A nanobody against a bacterial DUF503 protein

A tyrosine sits in a loop just beyond one strand of our target, a bacterial DUF503 domain-containing protein. Around it lies a site made mostly of loops and strands, rich in acidic side chains. All the structures and outcomes here are computed, with no affinity measurements behind them.

The target is: MVVAVLELTLTFYAESLKDKRSVVKRVLSRARSEFNVSAAEVDELDNPGGAVVAFSSVGSDRRYLEGQIMKLEEFVDRLEIAEIVDAHRELLNL

Our starting nanobody is: QVQLVESGGGLVQVGGSLRLSCVVSGSDGPILAMGWYRQAPGKRREMVADIYRDGRIFYAGSVKGRFTISRDNAKKTSYLQMNNVKPEDTGVYYCRLLYRGLYWGQGTQVTVSS

A model of the two together, with the target as the first chain:
């Protein structure tokens, strides 16, 4: 069993936590609509101008999962909703 | 038009101190937030500190208690005071501005030597 994880550190213009929640929700929603992943904000929860979001998927084909998370990162970048300042990819054999 | 100039980077010994500055020019209204990010060789870029116009301050856990961010609104400058520096603090430090959008500086190198 392979689990793929993508963690994105984001920054963006937002004046309030309410504005931030809208930005983050849009990123997560767009990602889930295009890819079969679980998604959540996992860090910087109280910082209006930043967020860390994470995505995961499970399968048996390591190459497919690696390709999926690479395409997911590119997709989030192309949305131009937030700037990706860092990305971490991990594939776990469990 | 908006320009960010970082300064104060350089060599510092383990346990020493260094102060980074980011001067903003070309802005003609209040700046929402000023922040610092860093990237070490072979590592992810990470948030270090953020300071908002209303005084809210955020730190990464790895620097909390050692680093202090401040801002001078009259000079449109942010400062990052780095105390008790460690080898893992080595990296390029980038100023990040929230002002009618998002802006980045060019970065200043900090090298912590033993």
């Amino acid at each position: 069993m392979v689990v793929a994880v993508l963690e994105l550190t984001l920054t963006f213009y937002a004046e309030s936590l309410k504005d931030k929640r809208s930005v983050v929700k849009r990123v997560l929603s767009r990602a889930r609509s295009e890819f079969n992943v679980s998604a959540a904000e996992v860090d910087e929860l109280d910082n209006p101008g930043g967020a860390v979001v994470a995505f995961s998927s499970v399968g048996s084909d390591r190459r497919y999962l690696e390709g999926q998370i690479m395409k997911l990162e590119e997709f989030v970048d192309r949305l131009e909703i937030a700037e990706i300042v860092d990305a971490h990819r991990e594939l776990l054999n469990l | 038009q908006v320009q960010l100039v970082e300064s104060g980077g350089g060599l510092v010994q383990v346990g020493g101190s260094l102060r980074l500055s980011c001067v903003v020019s070309g802005s003609d209204g209040p700046i929402l937030a000023m922040g610092w990010y860093r990237q070490a060789p072979g590592k992810r870029r990470e948030m270090v500190a953020d300071i908002y116009r209303d005084g809210r301050i955020f730190y990464a856990g790895s620097v909390k208690g050692r680093f202090t961010i401040s801002r001078d609104n009259a000079k449109k400058t942010s400062y990052l005071q780095m105390n008790n520096v460690k080898p893992e603090d080595t990296g390029v430090y980038y100023c990040r501005l929230l002002y009618r959008g998002l802006y980045w500086g060019q970065g200043t190198q900090v090298t912590v030597s033993s």

Numbering runs sequentially along each chain, without an antibody scheme. The tyrosine is the target's Tyr13, met by the binder's Leu32 in CDR1 and Leu98 in CDR3. CDR2 faces the target's loop around Asn47, while the framework lies against its Val85 and Asp86. Every replacement is in the binder, and our starting design is the first running best.

We begin with Leu32 to Val and Leu102 to Ile, a pair predicted to outperform the running best. Val32 still rests on the target's Tyr13 and Glu15, and Ile102, in CDR3, on its Thr11 and Phe12. Branching nearer the backbone may improve the fit, but unchanged partners cannot tell us which replacement helps. Both carry forward.

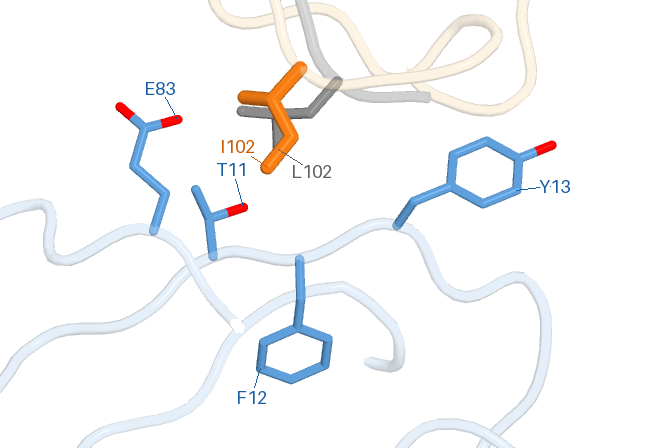
Leu102 to Ile beside the target's Thr11, Phe12, Tyr13 and Glu83, with the old side chain gray, the new one orange and the target blue. Dashes in these pictures mark polar contacts in a single prediction; the description keeps to bonds found in a majority of the models.

The mutant with Asp50 to Trp, Tyr52 to Trp and Arg96 to Leu looks, in the model, like a far worse binder. In CDR2, Asp50 and Tyr52 both hydrogen-bond to the target's Asn47, and Tyr52 also to its Gly49 backbone. Arg96, in CDR3, only brushes the target's Thr11 and Gly49. The mutant has no reliable placement, perhaps because two bulky rings crowd a polar spot.

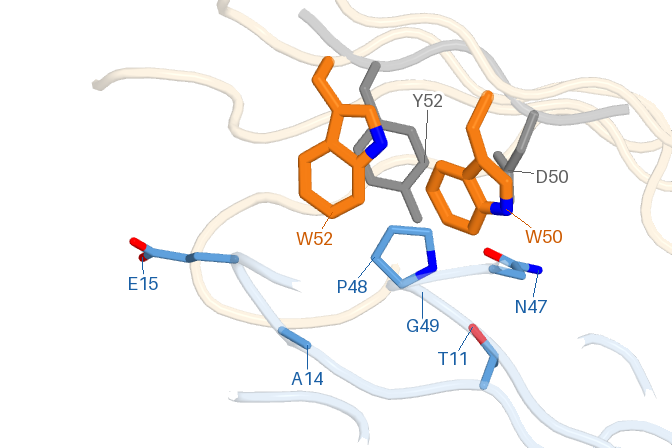
Tyr52 to Trp and Asp50 to Trp near the target's Asn47, Pro48 and Gly49.

With Tyr52 to Trp and Arg56 to Ile, predicted binding weakens sharply. Arg56, in CDR2, only grazes the target's Glu15 and Pro48, so I suspect the tryptophan, which lacks tyrosine's hydrogen-bonding hydroxyl. With two replacements and no dependable structure, that remains a guess.

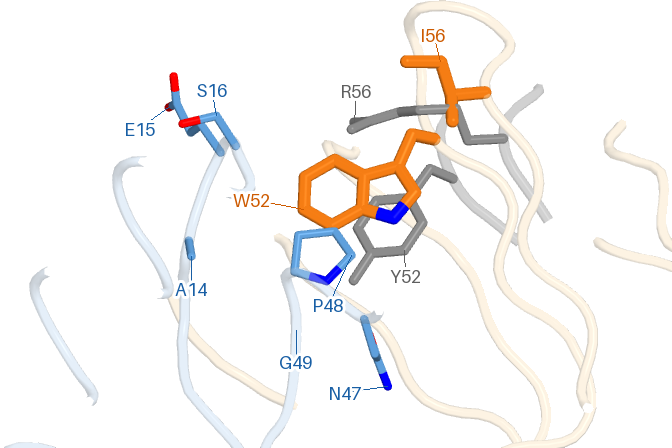
Tyr52 to Trp and Arg56 to Ile near the target's Glu15, Asn47 and Pro48.

Ile102 to Val, on its own, is predicted to beat the running best. Valine keeps the target's Thr11 and Phe12, and the binder's Leu98 now packs against Tyr13. The shorter side chain may let CDR3 settle differently. We keep it.

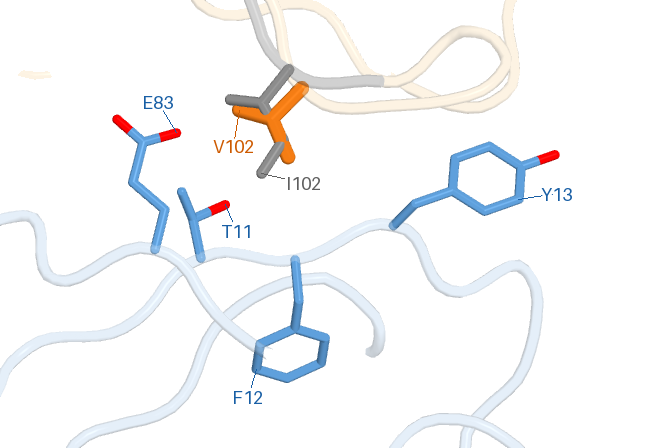
Ile102 to Val beside the target's Thr11, Phe12 and Tyr13.

The mutant carrying Phe58 to Tyr and Arg100 to Gly looks like a much poorer binder in the prediction. Phe58, in CDR2, covers the target's Asp46, Asn47 and Pro48, while tyrosine keeps only Pro48, as though its hydroxyl displaces the ring. Position 100, in CDR3, hardly reaches the target's Tyr13 either way. We keep neither.

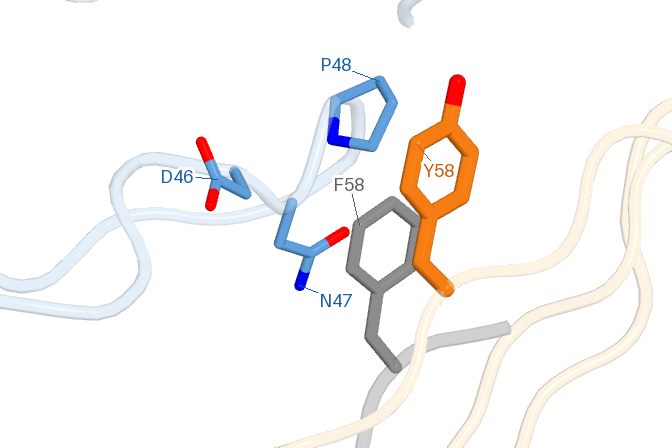
Phe58 to Tyr beside the target's Asp46, Asn47 and Pro48.

When we apply Tyr52 to His, Leu98 to Ile and Val102 to Ile, binding is expected to weaken greatly. The old residues engage both the target's Asn47 loop and its stretch from Thr11 to Tyr13. The model cannot place this mutant with confidence, so we cannot say which patch gives way.

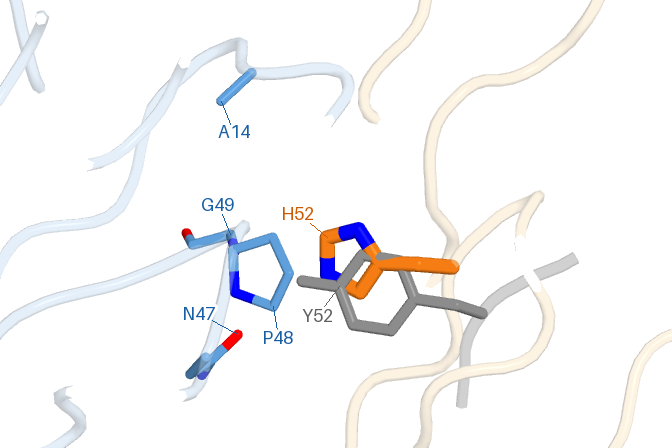
Tyr52 to His near the target's Ala14, Asn47, Pro48 and Gly49.

Val32 to Ile with Phe58 to Tyr is predicted to fall far below the running best. Ile32 keeps the target's Glu15 but loses Tyr13, and Tyr58 again holds only Pro48. The binder's Asp50 loses its hydrogen bond to Asn47, and the framework loses some packing on the target's Val85 and Glu44, suggesting a wider shift.

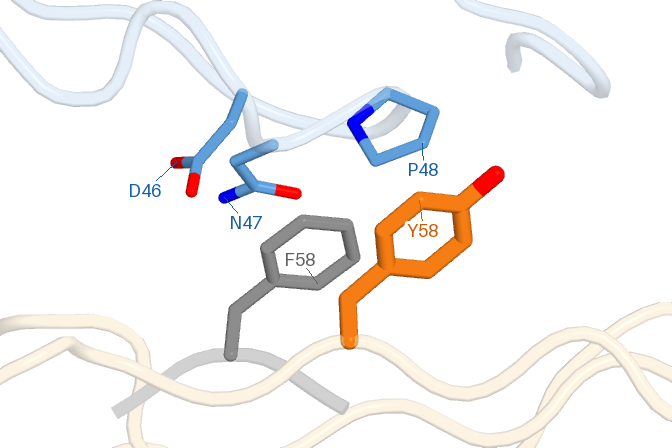
Phe58 to Tyr against the target's Asp46, Asn47 and Pro48.

The single mutant Tyr52 to His looks like a far worse binder by computation. No trustworthy placement emerges, and here one replacement is responsible. In these surroundings, the shorter histidine probably cannot reproduce tyrosine's hydrogen bonds to the target's Asn47 and Gly49.

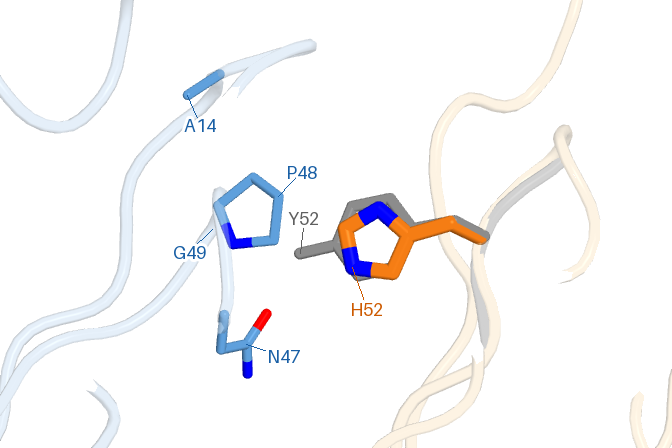
Tyr52 to His, overlaid on the earlier design's pose, near the target's Asn47, Pro48 and Gly49.

With Tyr52 to His, Phe58 to Tyr and Leu98 to Ile, predicted binding strengthens. Each has appeared in a losing mutant, so look at what moves. His52 leaves the target's Asn47 and Gly49 and hydrogen-bonds to its Glu15 backbone. Tyr58 leaves Pro48 to lie along the target's Glu44, Asp46 and Asn47, and Ile98 touches Gly49 as well as Tyr13. The binder's Arg53 and Arg44 gain salt bridges to Glu15 and Asp86, respectively, though its Val32 slips off Tyr13. My inference is that the smaller ring at 52 lets CDR2 sit in a way that suits Tyr58. All three carry forward.

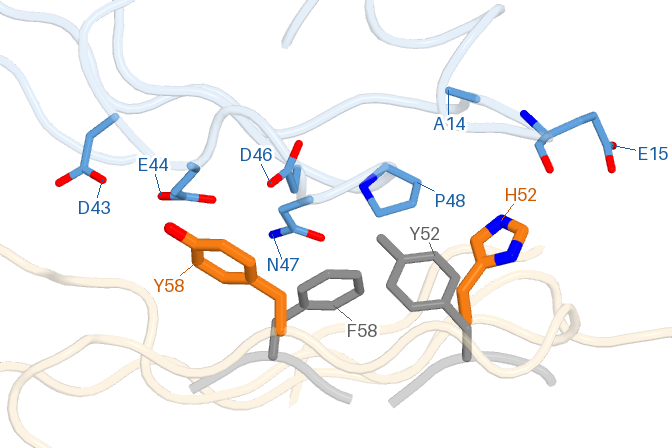
Phe58 to Tyr and Tyr52 to His among the target's Glu15, Glu44, Asp46, Asn47 and Pro48.

The set Arg53 to Lys, Arg100 to Gly and Val102 to Ile is predicted to outperform the running best. Lys53, in CDR2, preserves the salt bridge to the target's Glu15, and the longer Ile102 adds contact with its Glu83. Gly100 stays marginal. The binder's His52 moves its hydrogen bond to the target's Ala14 backbone, Val32 trades Glu15 for Tyr13, and Arg44 loses its bridge to Asp86. We keep all three, unable to divide the credit.

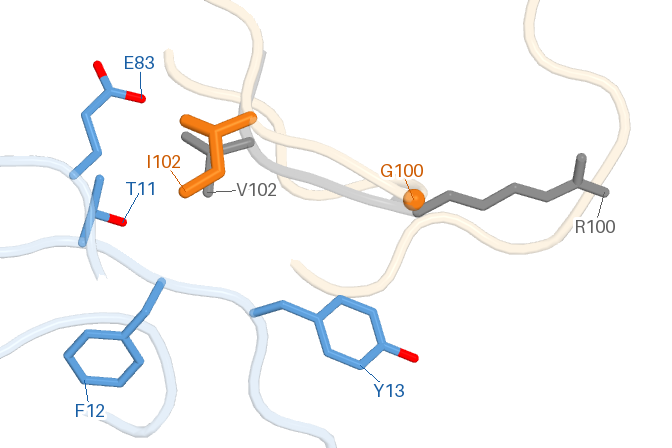
Val102 to Ile and Arg100 to Gly near the target's Thr11, Phe12, Tyr13 and Glu83.

The mutant with Asp54 to Thr, Tyr58 to His and Gly100 to Arg looks, as modelled, like a much weaker binder, with no convincing placement. Asp54, in CDR2, and Gly100 scarcely meet the target. Tyr58, however, now hydrogen-bonds to the target's Asp43, and histidine may be too short to do so.

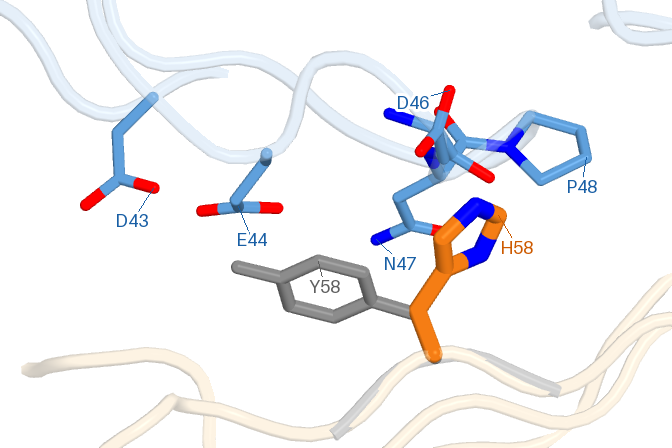
Tyr58 to His, overlaid on the earlier design's pose, near the target's Asp43, Glu44 and Asn47.

When Arg56 to Phe, Ile98 to Phe and Ile102 to His go in, binding is expected to drop steeply. Arg56 by now lies against the target's Leu17 and Pro48, and the isoleucines against its Thr11 to Tyr13 stretch. Rigid rings may not fit these spaces, though the mutant's structure is too uncertain to tell.

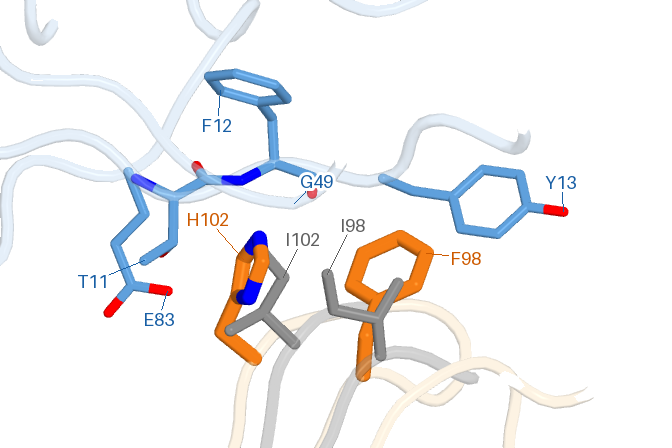
Ile102 to His and Ile98 to Phe near the target's Thr11, Phe12 and Tyr13.

Tyr58 to His, Arg96 to Val and Ile102 to Val together are predicted to trail the running best by far. We get no reliable complex. The likely costs are the hydrogen bonds from Tyr58 to the target's Asp43 and from Arg96 to its Thr11; valine cannot supply the latter.

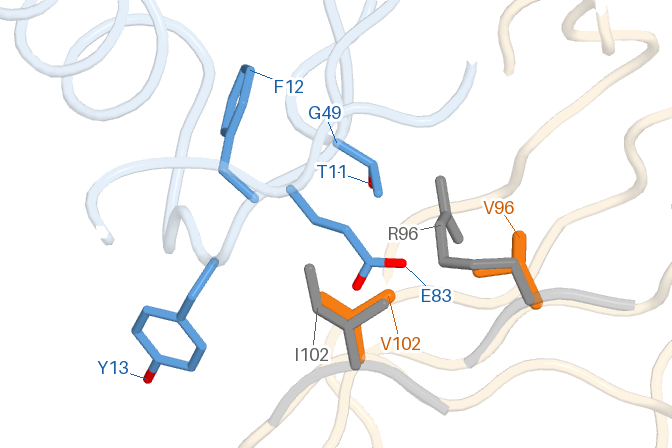
Ile102 to Val and Arg96 to Val, overlaid on the earlier design's pose, near the target's Thr11, Phe12 and Glu83.

The mutant with Asp50 to Ala, Lys53 to Arg and Arg56 to Asp looks far worse in predicted binding, and cannot be placed confidently. Arginine at 53 has bridged to the target's Glu15 before, so I suspect the others. Alanine cannot make Asp50's hydrogen bond to Asn47, and Asp56 brings negative charge to an acidic site.

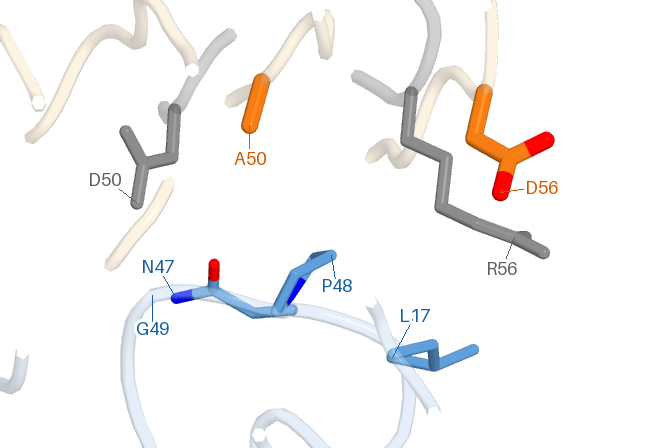
Asp50 to Ala and Arg56 to Asp near the target's Leu17, Asn47 and Pro48.

With Ile102 to Leu alone, predicted binding weakens greatly. Leucine keeps the target's Phe12 but loses Thr11 and Glu83. Farther away, the binder's Val32 swaps Tyr13 for Glu15, His52 loses its bond to Ala14, and Arg56 leaves Leu17. Moving one methyl group seems to unsettle much of the interface.

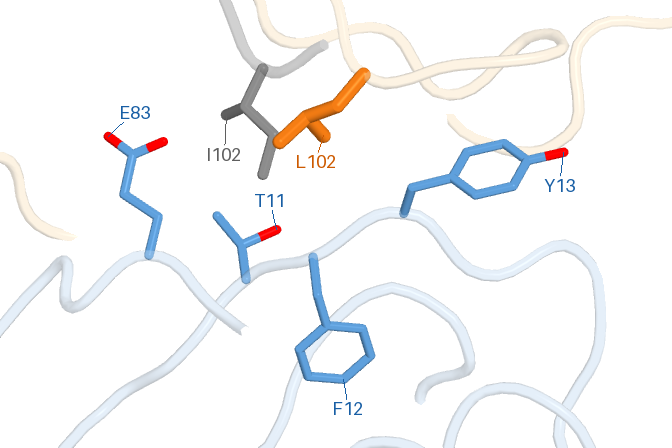
Ile102 to Leu beside the target's Thr11, Phe12 and Glu83.

The set His52 to Tyr, Tyr58 to Gln and Ile98 to Leu is predicted to underperform the running best by a wide margin. No credible placement remains. Tyr52 and Leu98 served earlier alongside Phe58, but glutamine has no ring to lay on the target's Glu44 and Asn47, and the hydrogen bonds to its Ala14 and Asp43 may be lost too.

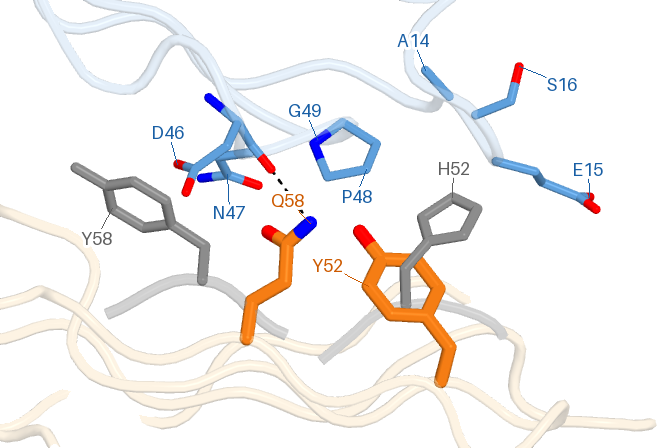
His52 to Tyr and Tyr58 to Gln near the target's Ala14, Glu15, Asn47 and Pro48.

The best design overall is therefore the mutant that brings in Lys53, Gly100 and Ile102, on top of Val32, His52, Tyr58 and Ile98. It is predicted to bind far better than the start, with a confidently modelled interface.

Its sequence is: QVQLVESGGGLVQVGGSLRLSCVVSGSDGPIVAMGWYRQAPGKRREMVADIHKDGRIYYAGSVKGRFTISRDNAKKTSYLQMNNVKPEDTGVYYCRLIYGGIYWGQGTQVTVSS

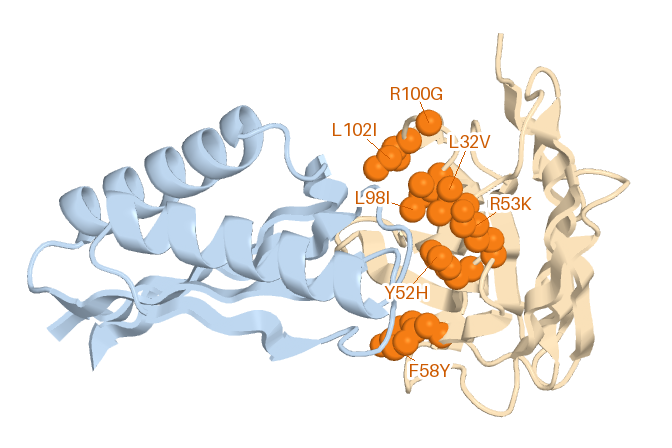
The whole final complex, with the target pale blue, the binder pale orange and side chains that differ from the start as orange spheres.

So what does this target want? The predictions favor compact, beta-branched hydrophobic side chains: Val32 and Ile98 against the target's Tyr13, and Ile102 against its Thr11 and Phe12. Valine wins at 102 in an earlier setting, so the choice depends on its neighbors. In CDR2 they favor His52 and Tyr58, introduced together with Ile98, bonding to the target's Ala14 backbone and Asp43, plus a positive charge at 53 for its Glu15.

The favored designs also keep Asp50 for the target's Asn47, Arg56 for its Leu17 and Pro48, and Arg96 for its Thr11. Their framework, never varied, sets Tyr37, Arg45 and Trp104 on the target's Val85 and pairs Arg44 with its Glu7. The predictions argue against leucine at 102 and against His52 alone. Less certainly, since these changes come in groups, they discourage tryptophan at 50 or 52, rings at 56, 98 or 102, and histidine or glutamine at 58.